The target is a tetratricopeptide repeat protein from Streptomyces: MGPDHPDTLTSRNNLANALHDLGELRQSAEFHQQNLTDRERVLGPDHPHTLNSRNNLAATLSELGEYQQAADLHRQNLTGYERILGPDHPDTLSSRNNLANARARLAEVGRRRWGQLPRRR

The starting binder is a nanobody, numbered sequentially along its chain: QVQLVESGGGLVQAGGSLRLSCGASGTRSSPYEMGWYRQASGKQRELVASIWLGGATEYADSVKGRFTISRDNAKNTVYLQMNSLKPEDTAVYYCKAGLSLKRLERDYWGQGTQVTVSS

The predicted pose of the binder on its target:
């Protein structure tokens, strides 16, 4: 059974999710990234299973505080969900909310950094 | 705790029909995708048909026009109507469900049900 076989990709997805559930977020992100890369190559960037891997990576990166990466991934997924499921489908709406949340968290981190400028003297 | 249970497999003569069912239990969430895969002896598992929560479907070319996938979202159950069966359709058929659980997309497999088509 080759590394690109659907059973291998499904098993790796399940392993990455288990690691996430245990709080091993960096290792989970690495496996989700590998699955995303492999699914993009084998199935294409807009295949529903590719969108699933991108969602899982983005969710895991958000929990790691990597909000720029998560927002970029959620933006890519929103386009795909809109095409596949339509703009009003619950999963498309959830994807839109995920993007908005990641952008809000990114903006919050940016405000905190600028609002903590050192005092002179 | 999520479990998928297939039923409806069996032995059938070529040209006959079977209807497979798969119910998802252990969750109140509707799977965003349910589907059927099959594995013939000595071959890799392959997609037969899948259906999204919104009703979009995908079929393998080899079954197009003969098989119909449908779902009952209230029961979290997917069906595969298999008509005009051929010996080449002989395989173990597996149900697969995709669920969003705790913000992650998770995959679940059933145990498989044997379909044997005799000539």
């Amino acid at each position: 059974m080759g590394p690109d076989h659907p059973d291998t990709l499904t098993s790796r997805n399940n392993l990455a999710n288990a690691l996430h559930d245990l709080g091993e977020l960096r290792q989970s992100a690495e496996f989700h990234q590998q699955n995303l890369t492999d699914r993009e190559r084998v199935l294409g960037p807009d295949h529903p299973h590719t969108l699933n891997s991108r969602n899982n990576l983005a969710a895991t990166l958000s929990e790691l505080g990597e909000y720029q990466q998560a927002a970029d991934l959620h933006r890519q997924n929103l386009t795909g969900y809109e095409r596949i499921l339509g703009p009003d489908h619950p999963d498309t709406l959830s994807s839109r909310n995920n993007l908005a949340n990641a952008r809000a968290r990114l903006a919050e981190v940016g405000r905190r950094r600028w609002g903590q400028l050192p005092r002179r003297r | 705790q999520v479990q998928l249970v297939e039923s409806g497999g069996g032995l059938v003569q070529a040209g006959g029909s079977l209807r497979l069912s798969c119910g998802a239990s252990g969750t109140r969430s509707s799977p965003y995708e349910m589907g059927w895969y099959r594995q013939a002896s000595g071959k890799q598992r392959e997609l037969v048909a899948s259906i999204w929560l919104g009703g979009a479907t995908e079929y393998a070319d080899s079954v197009k026009g003969r098989f119909t996938i449908s779902r009952d979202n209230a029961k979290n159950t997917v069906y595969l109507q298999m008509n005009s069966l051929k010996p080449e359709d002989t395989a173990v058929y597996y149900c697969k469900a995709g669920l969003s659980l705790k913000r992650l997309e998770r995959d679940y497999w059933g145990q498989g049900t044997q379909v044997t088509v005799s000539s």

All structures and binding outcomes here are computational estimates, and none has been measured.

The first trial makes three mutations in the binder, W52Y in CDR2 and R103G and D107H in CDR3, and predicted binding is much weaker. In the starting design, W52 rests on target P48, the backbone of R103 hydrogen-bonds to target N55, and D107 lies against target T10 while hydrogen-bonding to target N13. The variant cannot be placed reliably on the target, so its contacts are unknown and no single mutation can be blamed. The starting sequence remains the working design.

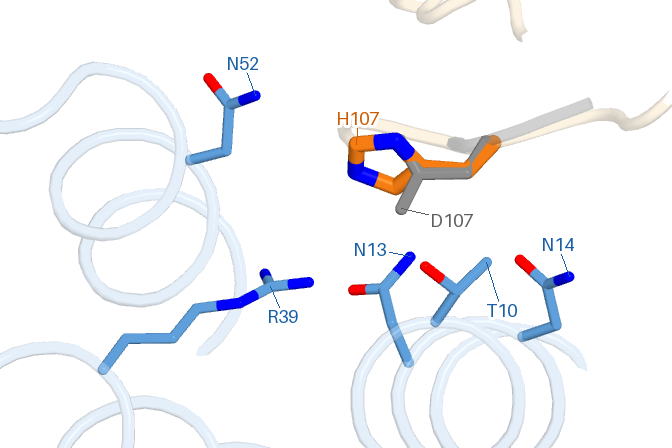
D107H beside target T10, N13, N14 and R39, with the old side chain in gray, the new one in orange and target residues in blue. Dashes in these pictures mark polar contacts in a single prediction; some don't hold up in repeat predictions, and the text doesn't count them.

The second trial combines E33Y in CDR1 with W52M and E58Y in CDR2. The result is a large predicted loss. E33 normally hydrogen-bonds to target H49 and W52 covers target P48, whereas E58 has no consistent partner. Removing a carboxylate beside a histidine, or an aromatic ring beside a proline, could be costly, but the modelled complex is too uncertain to show which matters.

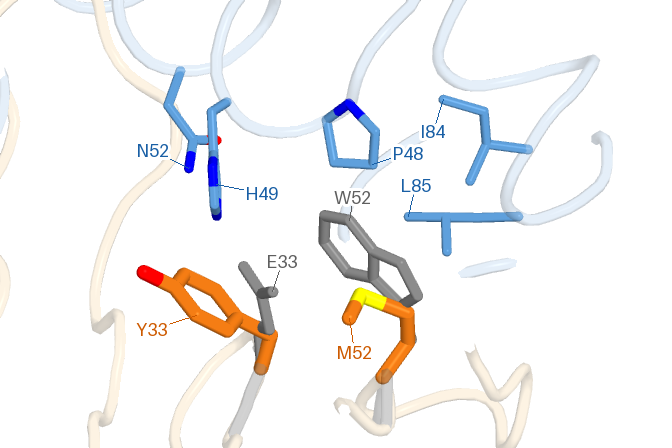
W52M and E33Y, overlaid on the earlier pose, near target P48, H49, N52 and I84.

E33V, tried alone, is predicted to bind far worse. Valine is short and nonpolar, and its side chain cannot replace the hydrogen bond from glutamate to target H49. No dependable binding position emerges, yet the single mutation shows that position 33 matters, probably through that polar contact.

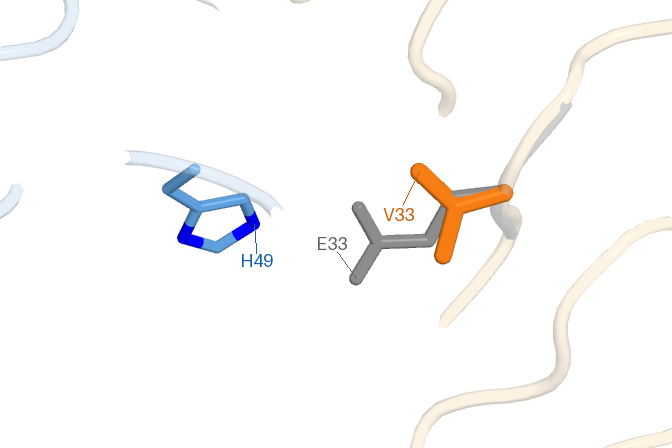
E33V, superimposed on the earlier pose, next to target H49.

Pairing W52I with D107N makes predicted binding much weaker. Isoleucine lacks the broad ring that W52 lays against target P48. Asparagine keeps roughly the shape of D107, beside target T10 and N13, but drops its charge. Either change could be responsible, and the variant's placement is too doubtful to separate them.

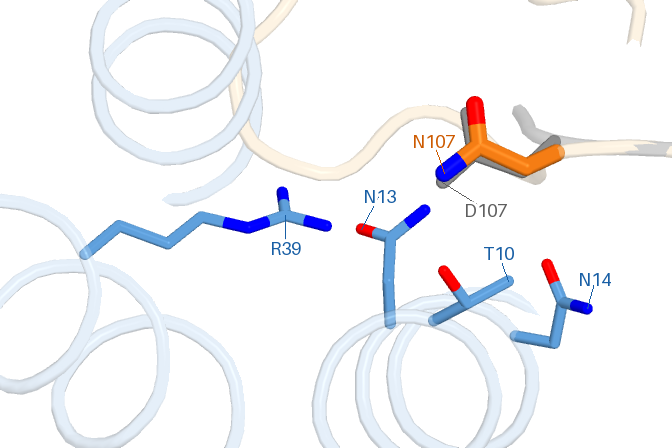
D107N, laid onto the earlier pose, among target T10, N13, N14 and R39.

The fifth trial makes E105L in CDR3, and predicted binding is stronger. The backbone at 105 hydrogen-bonds to target N13, N17 and N56 both before and after. Leucine gives up the glutamate's side-chain hydrogen bond to target N55 but still nestles against target N52 and N55. A likely explanation is that these neutral helical residues offer too little compensation for drawing a charged group out of water, a cost leucine avoids.

Elsewhere, E33 settles against target H49, framework R45 gains a backbone hydrogen bond with target H5, and K96 in CDR3 gains a hydrogen bond to target T10, while R103 loses its backbone bond to target N55. E105L enters the working design.

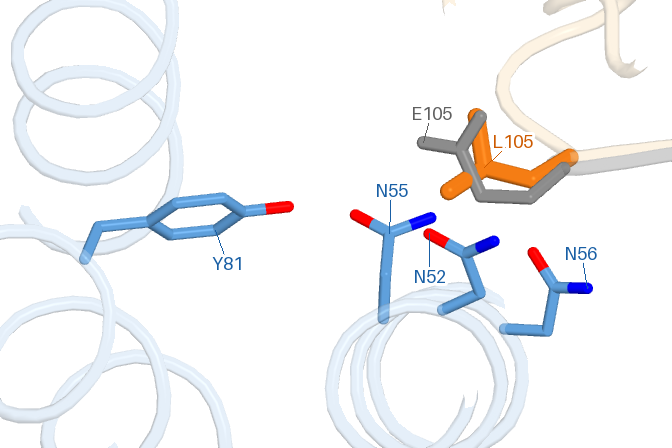
E105L with target N52, N55, N56 and Y81.

On this new background, E33H brings a large predicted loss. The glutamate both presses against target H49 and hydrogen-bonds to it, whereas histidine only grazes it. Taken with E33V, this suggests that polarity alone is insufficient and that the reach or charge of glutamate is what suits the site.

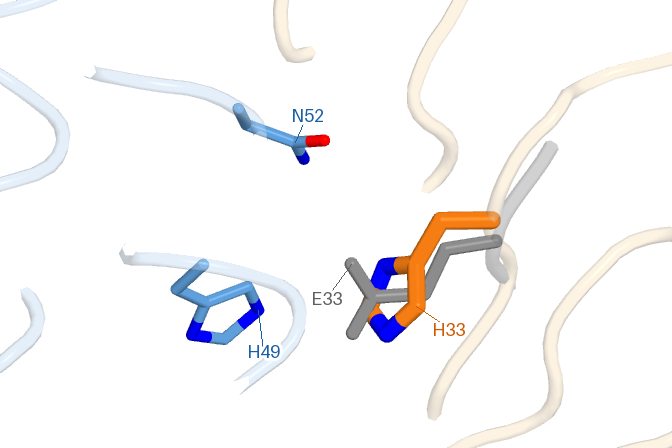
E33H beside target H49 and N52.

Three CDR3 mutations come together in the seventh trial, K96D, L104Y and L105P, and the variant is predicted to bind much worse. Its position on the target is unresolved, so only the old contacts offer clues. K96D reverses the charge of a residue bonded to target T10, and L104Y enlarges one fitted against target N17, H20 and N56. Proline removes the backbone NH at 105, just where the main chain bonds to the target's asparagines.

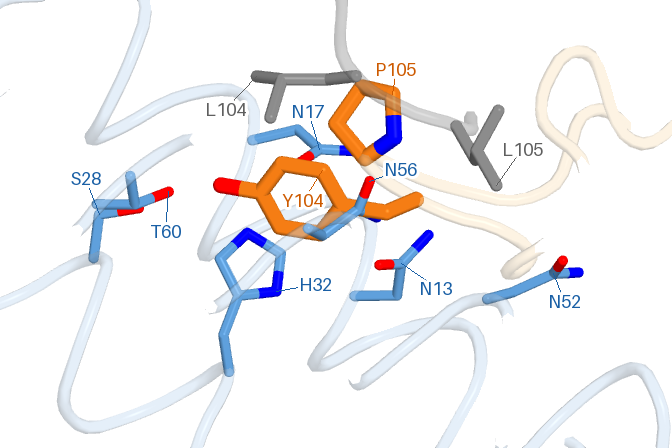
L104Y and L105P, overlaid on the earlier pose, with target N13, N17, N52 and N56.

With L104F alone, predicted binding is far weaker. Leucine fits against target N17, H20 and N56, while the phenylalanine variant finds no convincing binding position. Both side chains are hydrophobic, so the difference probably lies in size and shape. A rigid ring may be hard to accommodate without disturbing the backbone bonds at neighbouring position 105.

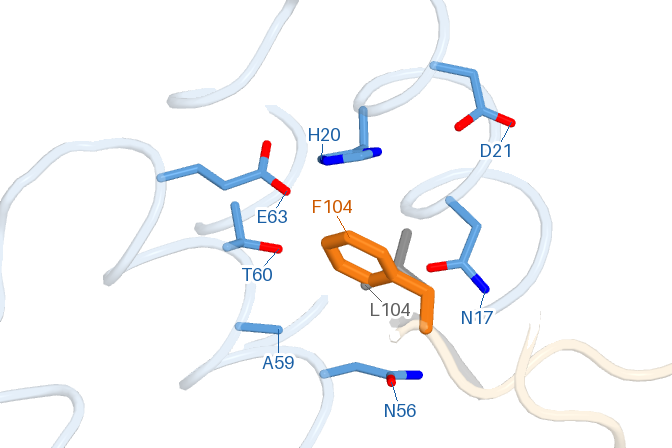
L104F amid target N17, H20, N56 and A59.

The ninth trial, L104Q with R106H, gives a large predicted loss. Glutamine puts a polar amide where leucine supplied a nonpolar surface. R106, also in CDR3, lies along target N17 and forms a salt bridge with target D21, which a shorter, mostly neutral histidine is unlikely to preserve. These remain inferences, because the variant has no trustworthy modelled interface.

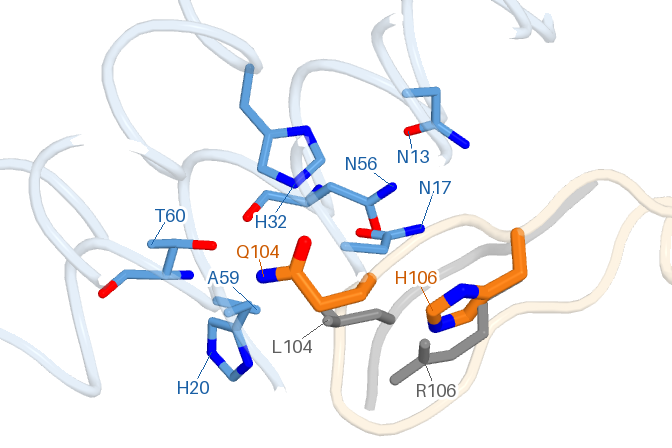
L104Q and R106H, superimposed on the earlier pose, near target N13, N17, H20 and N56.

Next, R103H, L104F and L105F are made together, and the variant is predicted to bind worse. H103 forms a backbone hydrogen bond to target N55, which R103 only brushes, and F105 keeps the contacts of L105. F104 still meets target H20 and N56 but trades target N17 for A59, and R106 also stops lying along N17.

Reduced contact around target N17 may explain the decline. It is milder than with L104F alone, suggesting that neighbouring residues affect how well the ring is accommodated. The working design still carries only E105L.

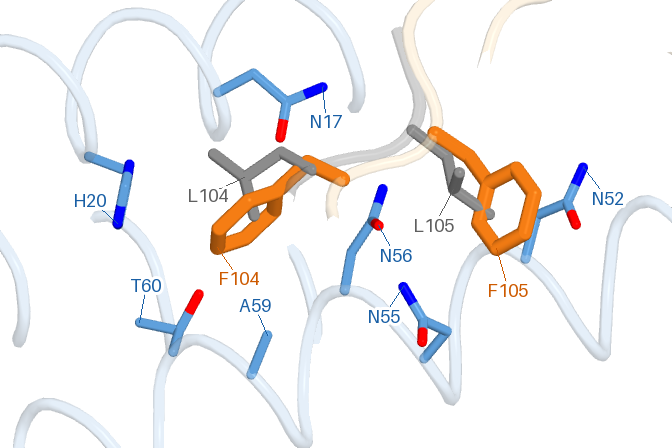
L105F and L104F with target N17, H20, N52, N55, N56 and A59.

The eleventh trial pairs K102R with L105Y in CDR3 and yields a predicted gain. K102 scarcely reaches target D21, whereas arginine, with its broad guanidinium group, forms a salt bridge with it. Y105 retains the backbone bonds and the contact with target N52 and N55, and adds a hydrogen bond to target Y81. R103 also recovers its backbone bond to target N55. Either mutation could account for the gain, and both join the working design.

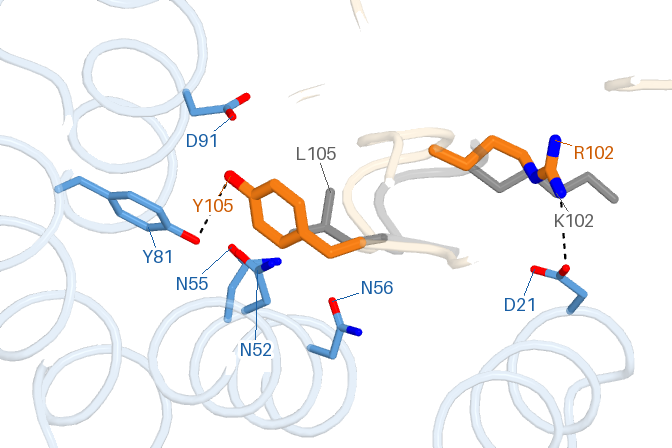
L105Y and K102R with target D21, N52, N55 and Y81.

Y32L in CDR1, G54S in CDR2 and Y105I in CDR3 follow, and predicted binding is much stronger. Y32 touches and hydrogen-bonds to target N52, but leucine instead sits against target P48, L51 and Y81, a largely nonpolar patch suited to an aliphatic side chain. S54 reaches target I84, where glycine had no lasting contact. I105 gives up the hydrogen bond to target Y81 while keeping the backbone bonds and its fit against target N52 and N55.

In addition, E33 now touches target P48, and W52 extends over target H47 and I84. Broader contact by CDR1 and CDR2 is a plausible source of the gain, although the trial isolates none of the mutations. All three are carried into the working design.

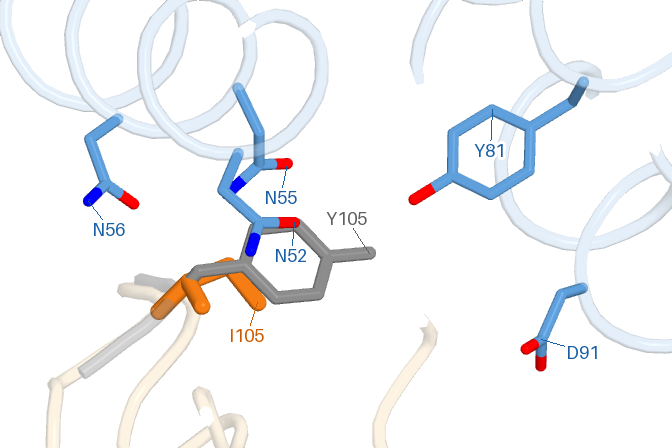
Y105I beside target N52, N55, N56 and Y81.

The thirteenth trial makes L32I alone, and the variant is predicted to bind far worse. Isoleucine keeps the contact with target Y81 but loses target P48 and L51. In CDR2, L53 comes away from target L85 and S54 from target I84. Leucine and isoleucine have the same atoms and differ in where they branch, so this patch appears to select for shape as well as hydrophobicity.

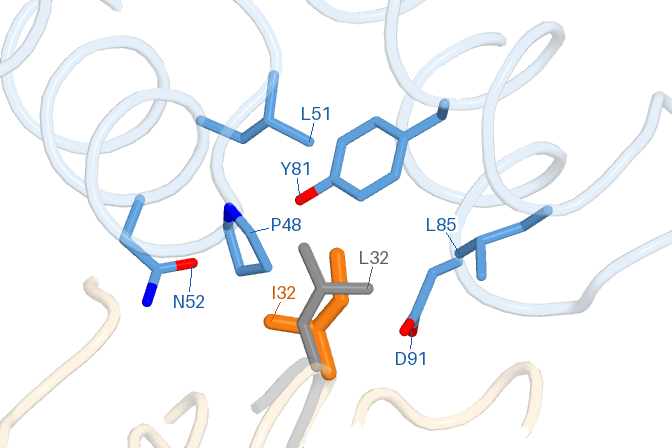
L32I among target P48, L51, Y81 and L85.

Combining S54W with R103L leads to a large predicted loss. L103 keeps the backbone bond to target N55, which needs no particular side chain. W54 lies against target P48 and L85 in place of serine's contact with I84, and W52 gains target H49, but L32 loses target P48, L51 and Y81. The bulky tryptophan may displace L32 from its patch, though a contribution from R103L cannot be excluded.

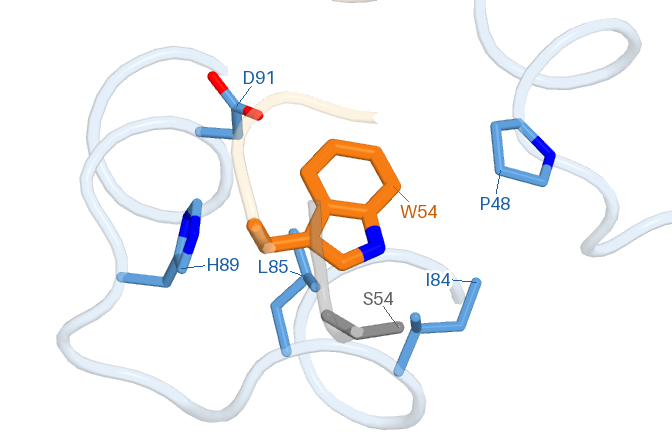
S54W near target P48, I84, L85 and H89.

With L32V and R106V, predicted binding is much weaker, and the binder's placement becomes uncertain. Valine at 32 is shorter than leucine and branches near the backbone as isoleucine does, so it may fail to span target P48, L51 and Y81. Valine at 106 cannot form the salt bridge with target D21. Their separate effects are unknown.

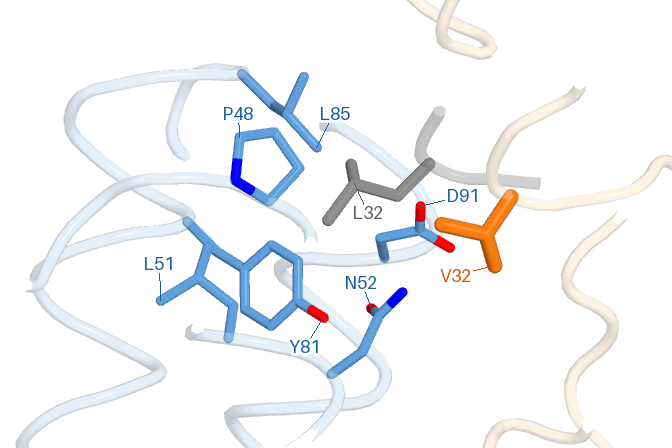
L32V with target P48, L51, N52 and Y81.

The sixteenth trial introduces L32S, S54G and K96G, and the variant is predicted to bind far worse. S32 leaves the nonpolar patch and only skims target D91. G54 exchanges contact with target I84 for a faint touch on L85, and G96 loses the lysine's hold on target T10. W52 gains target L85 but loses H47, and R45 loses its bonds to target H5 and D7.

Removing K96 does take a positive charge away from target R39. Any relief from that repulsion seems to be outweighed by the contacts lost across the interface.

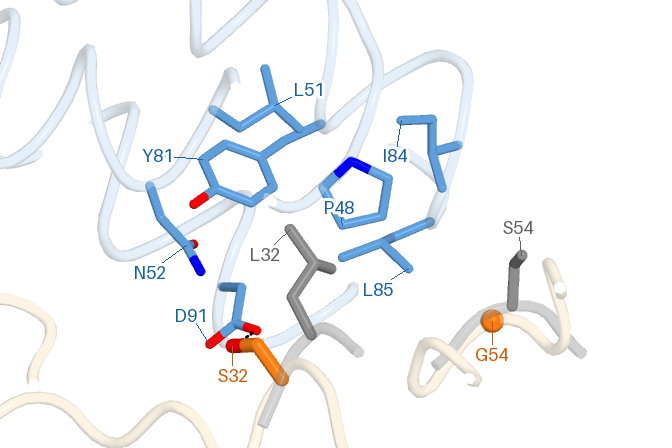
L32S and S54G near target P48, L51, Y81, I84, L85 and D91.

When S54F, L104I and R106G are made together, predicted binding is far weaker. Phenylalanine adds bulk where serine meets target I84, isoleucine reshapes the side chain fitted against target N17, H20 and N56, and glycine cannot bridge to target D21. Any of these could hurt, but the modelled complex is too unreliable to tell which does.

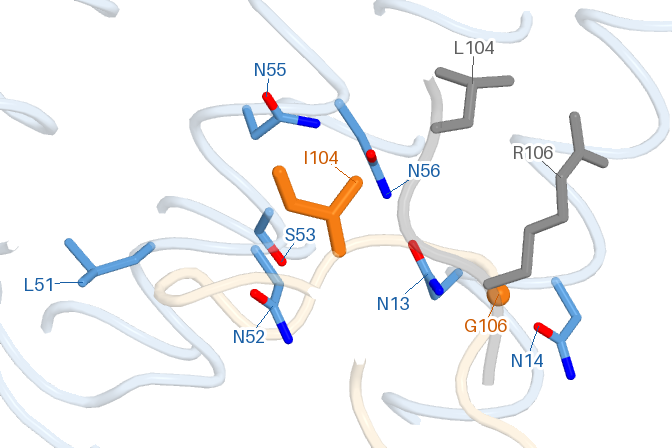
L104I and R106G, laid onto the earlier pose, with target N13, N14, N52, N55 and N56.

Two CDR1 mutations, S30A and E33G, produce a large predicted loss. S30 makes only marginal contact with target D91, while E33 lies against target P48 and H49 and hydrogen-bonds to the latter. Neither replacement holds a stable contact. E33G is the likelier cause, given the earlier results for valine and histidine at that position.

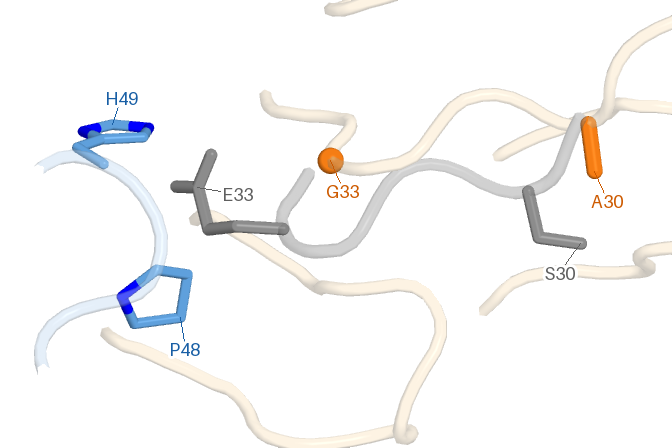
E33G and S30A with target P48 and H49.

The nineteenth trial combines L53V, L104F and I105L, and the variant is predicted to bind much worse, with no clear position on the target. The shorter valine may fall short of target L85 and H89, which L53 touches. Leucine at 105 made the same contacts in an earlier working design as isoleucine does now, whereas L104F caused a large predicted loss alone. That makes L104F the leading suspect, without clearing the other two.

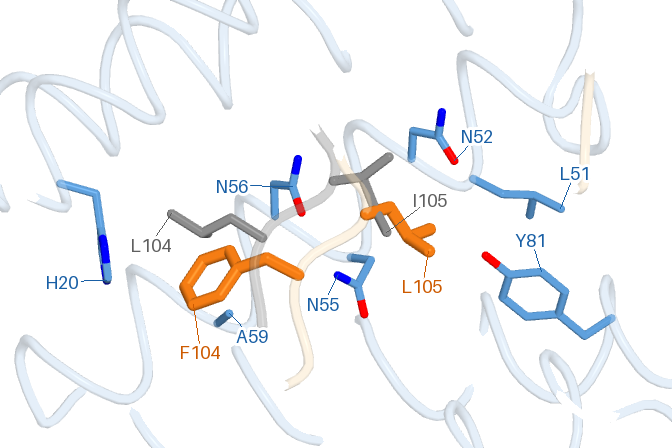
I105L and L104F among target H20, N52, N55, N56, A59 and Y81.

The best design overall comes from the twelfth trial. It differs from the start by Y32L, G54S, K102R and E105I, is predicted to bind far better, and has a confidently modelled interface.

Its sequence is: QVQLVESGGGLVQAGGSLRLSCGASGTRSSPLEMGWYRQASGKQRELVASIWLSGATEYADSVKGRFTISRDNAKNTVYLQMNSLKPEDTAVYYCKAGLSLRRLIRDYWGQGTQVTVSS

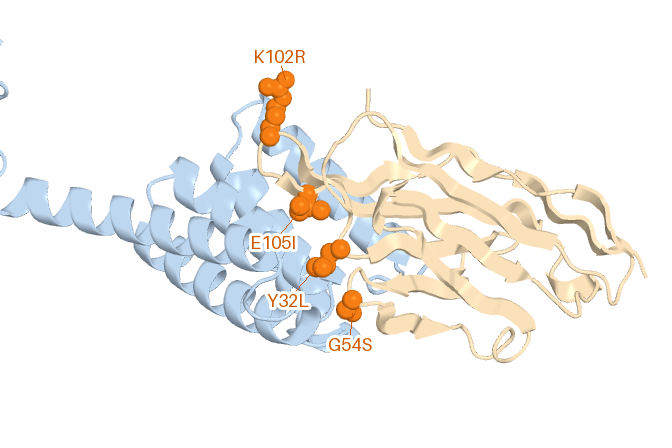
The whole final complex, with the target in pale blue, the binder in pale orange and the side chains that differ from the start as orange spheres.

Against this target, the predictions favor a CDR3 whose backbone bonds to the helical asparagines, with position 105 meeting target N13, N17 and N56 and position 103 meeting target N55. The side chain at 105 does best uncharged: leucine, tyrosine and isoleucine each feature in a predicted gain, while proline is probably unsuitable. Position 104 looks stricter, since every variant lacking its leucine is predicted to bind worse. Around this core, the favored design keeps R106 paired with target D21, R45 with target D7, and K96, D107 and framework W109 on target T10, although none was mutated alone. R102 is retained, but its salt bridge is not among the final steady contacts.

In CDR1 and CDR2, the predictions favor glutamate at 33 for target H49 and leucine at 32 for the patch formed by target P48, L51 and Y81. Combined trials also point, less firmly, to tryptophan at 52, leucine at 53 and a small serine at 54, which together cover target H47, P48, I84, L85 and H89. The changes to avoid are replacing E33, shortening or rebranching L32, placing aromatic rings at 54 or 104, and removing the charges at 106 and 107.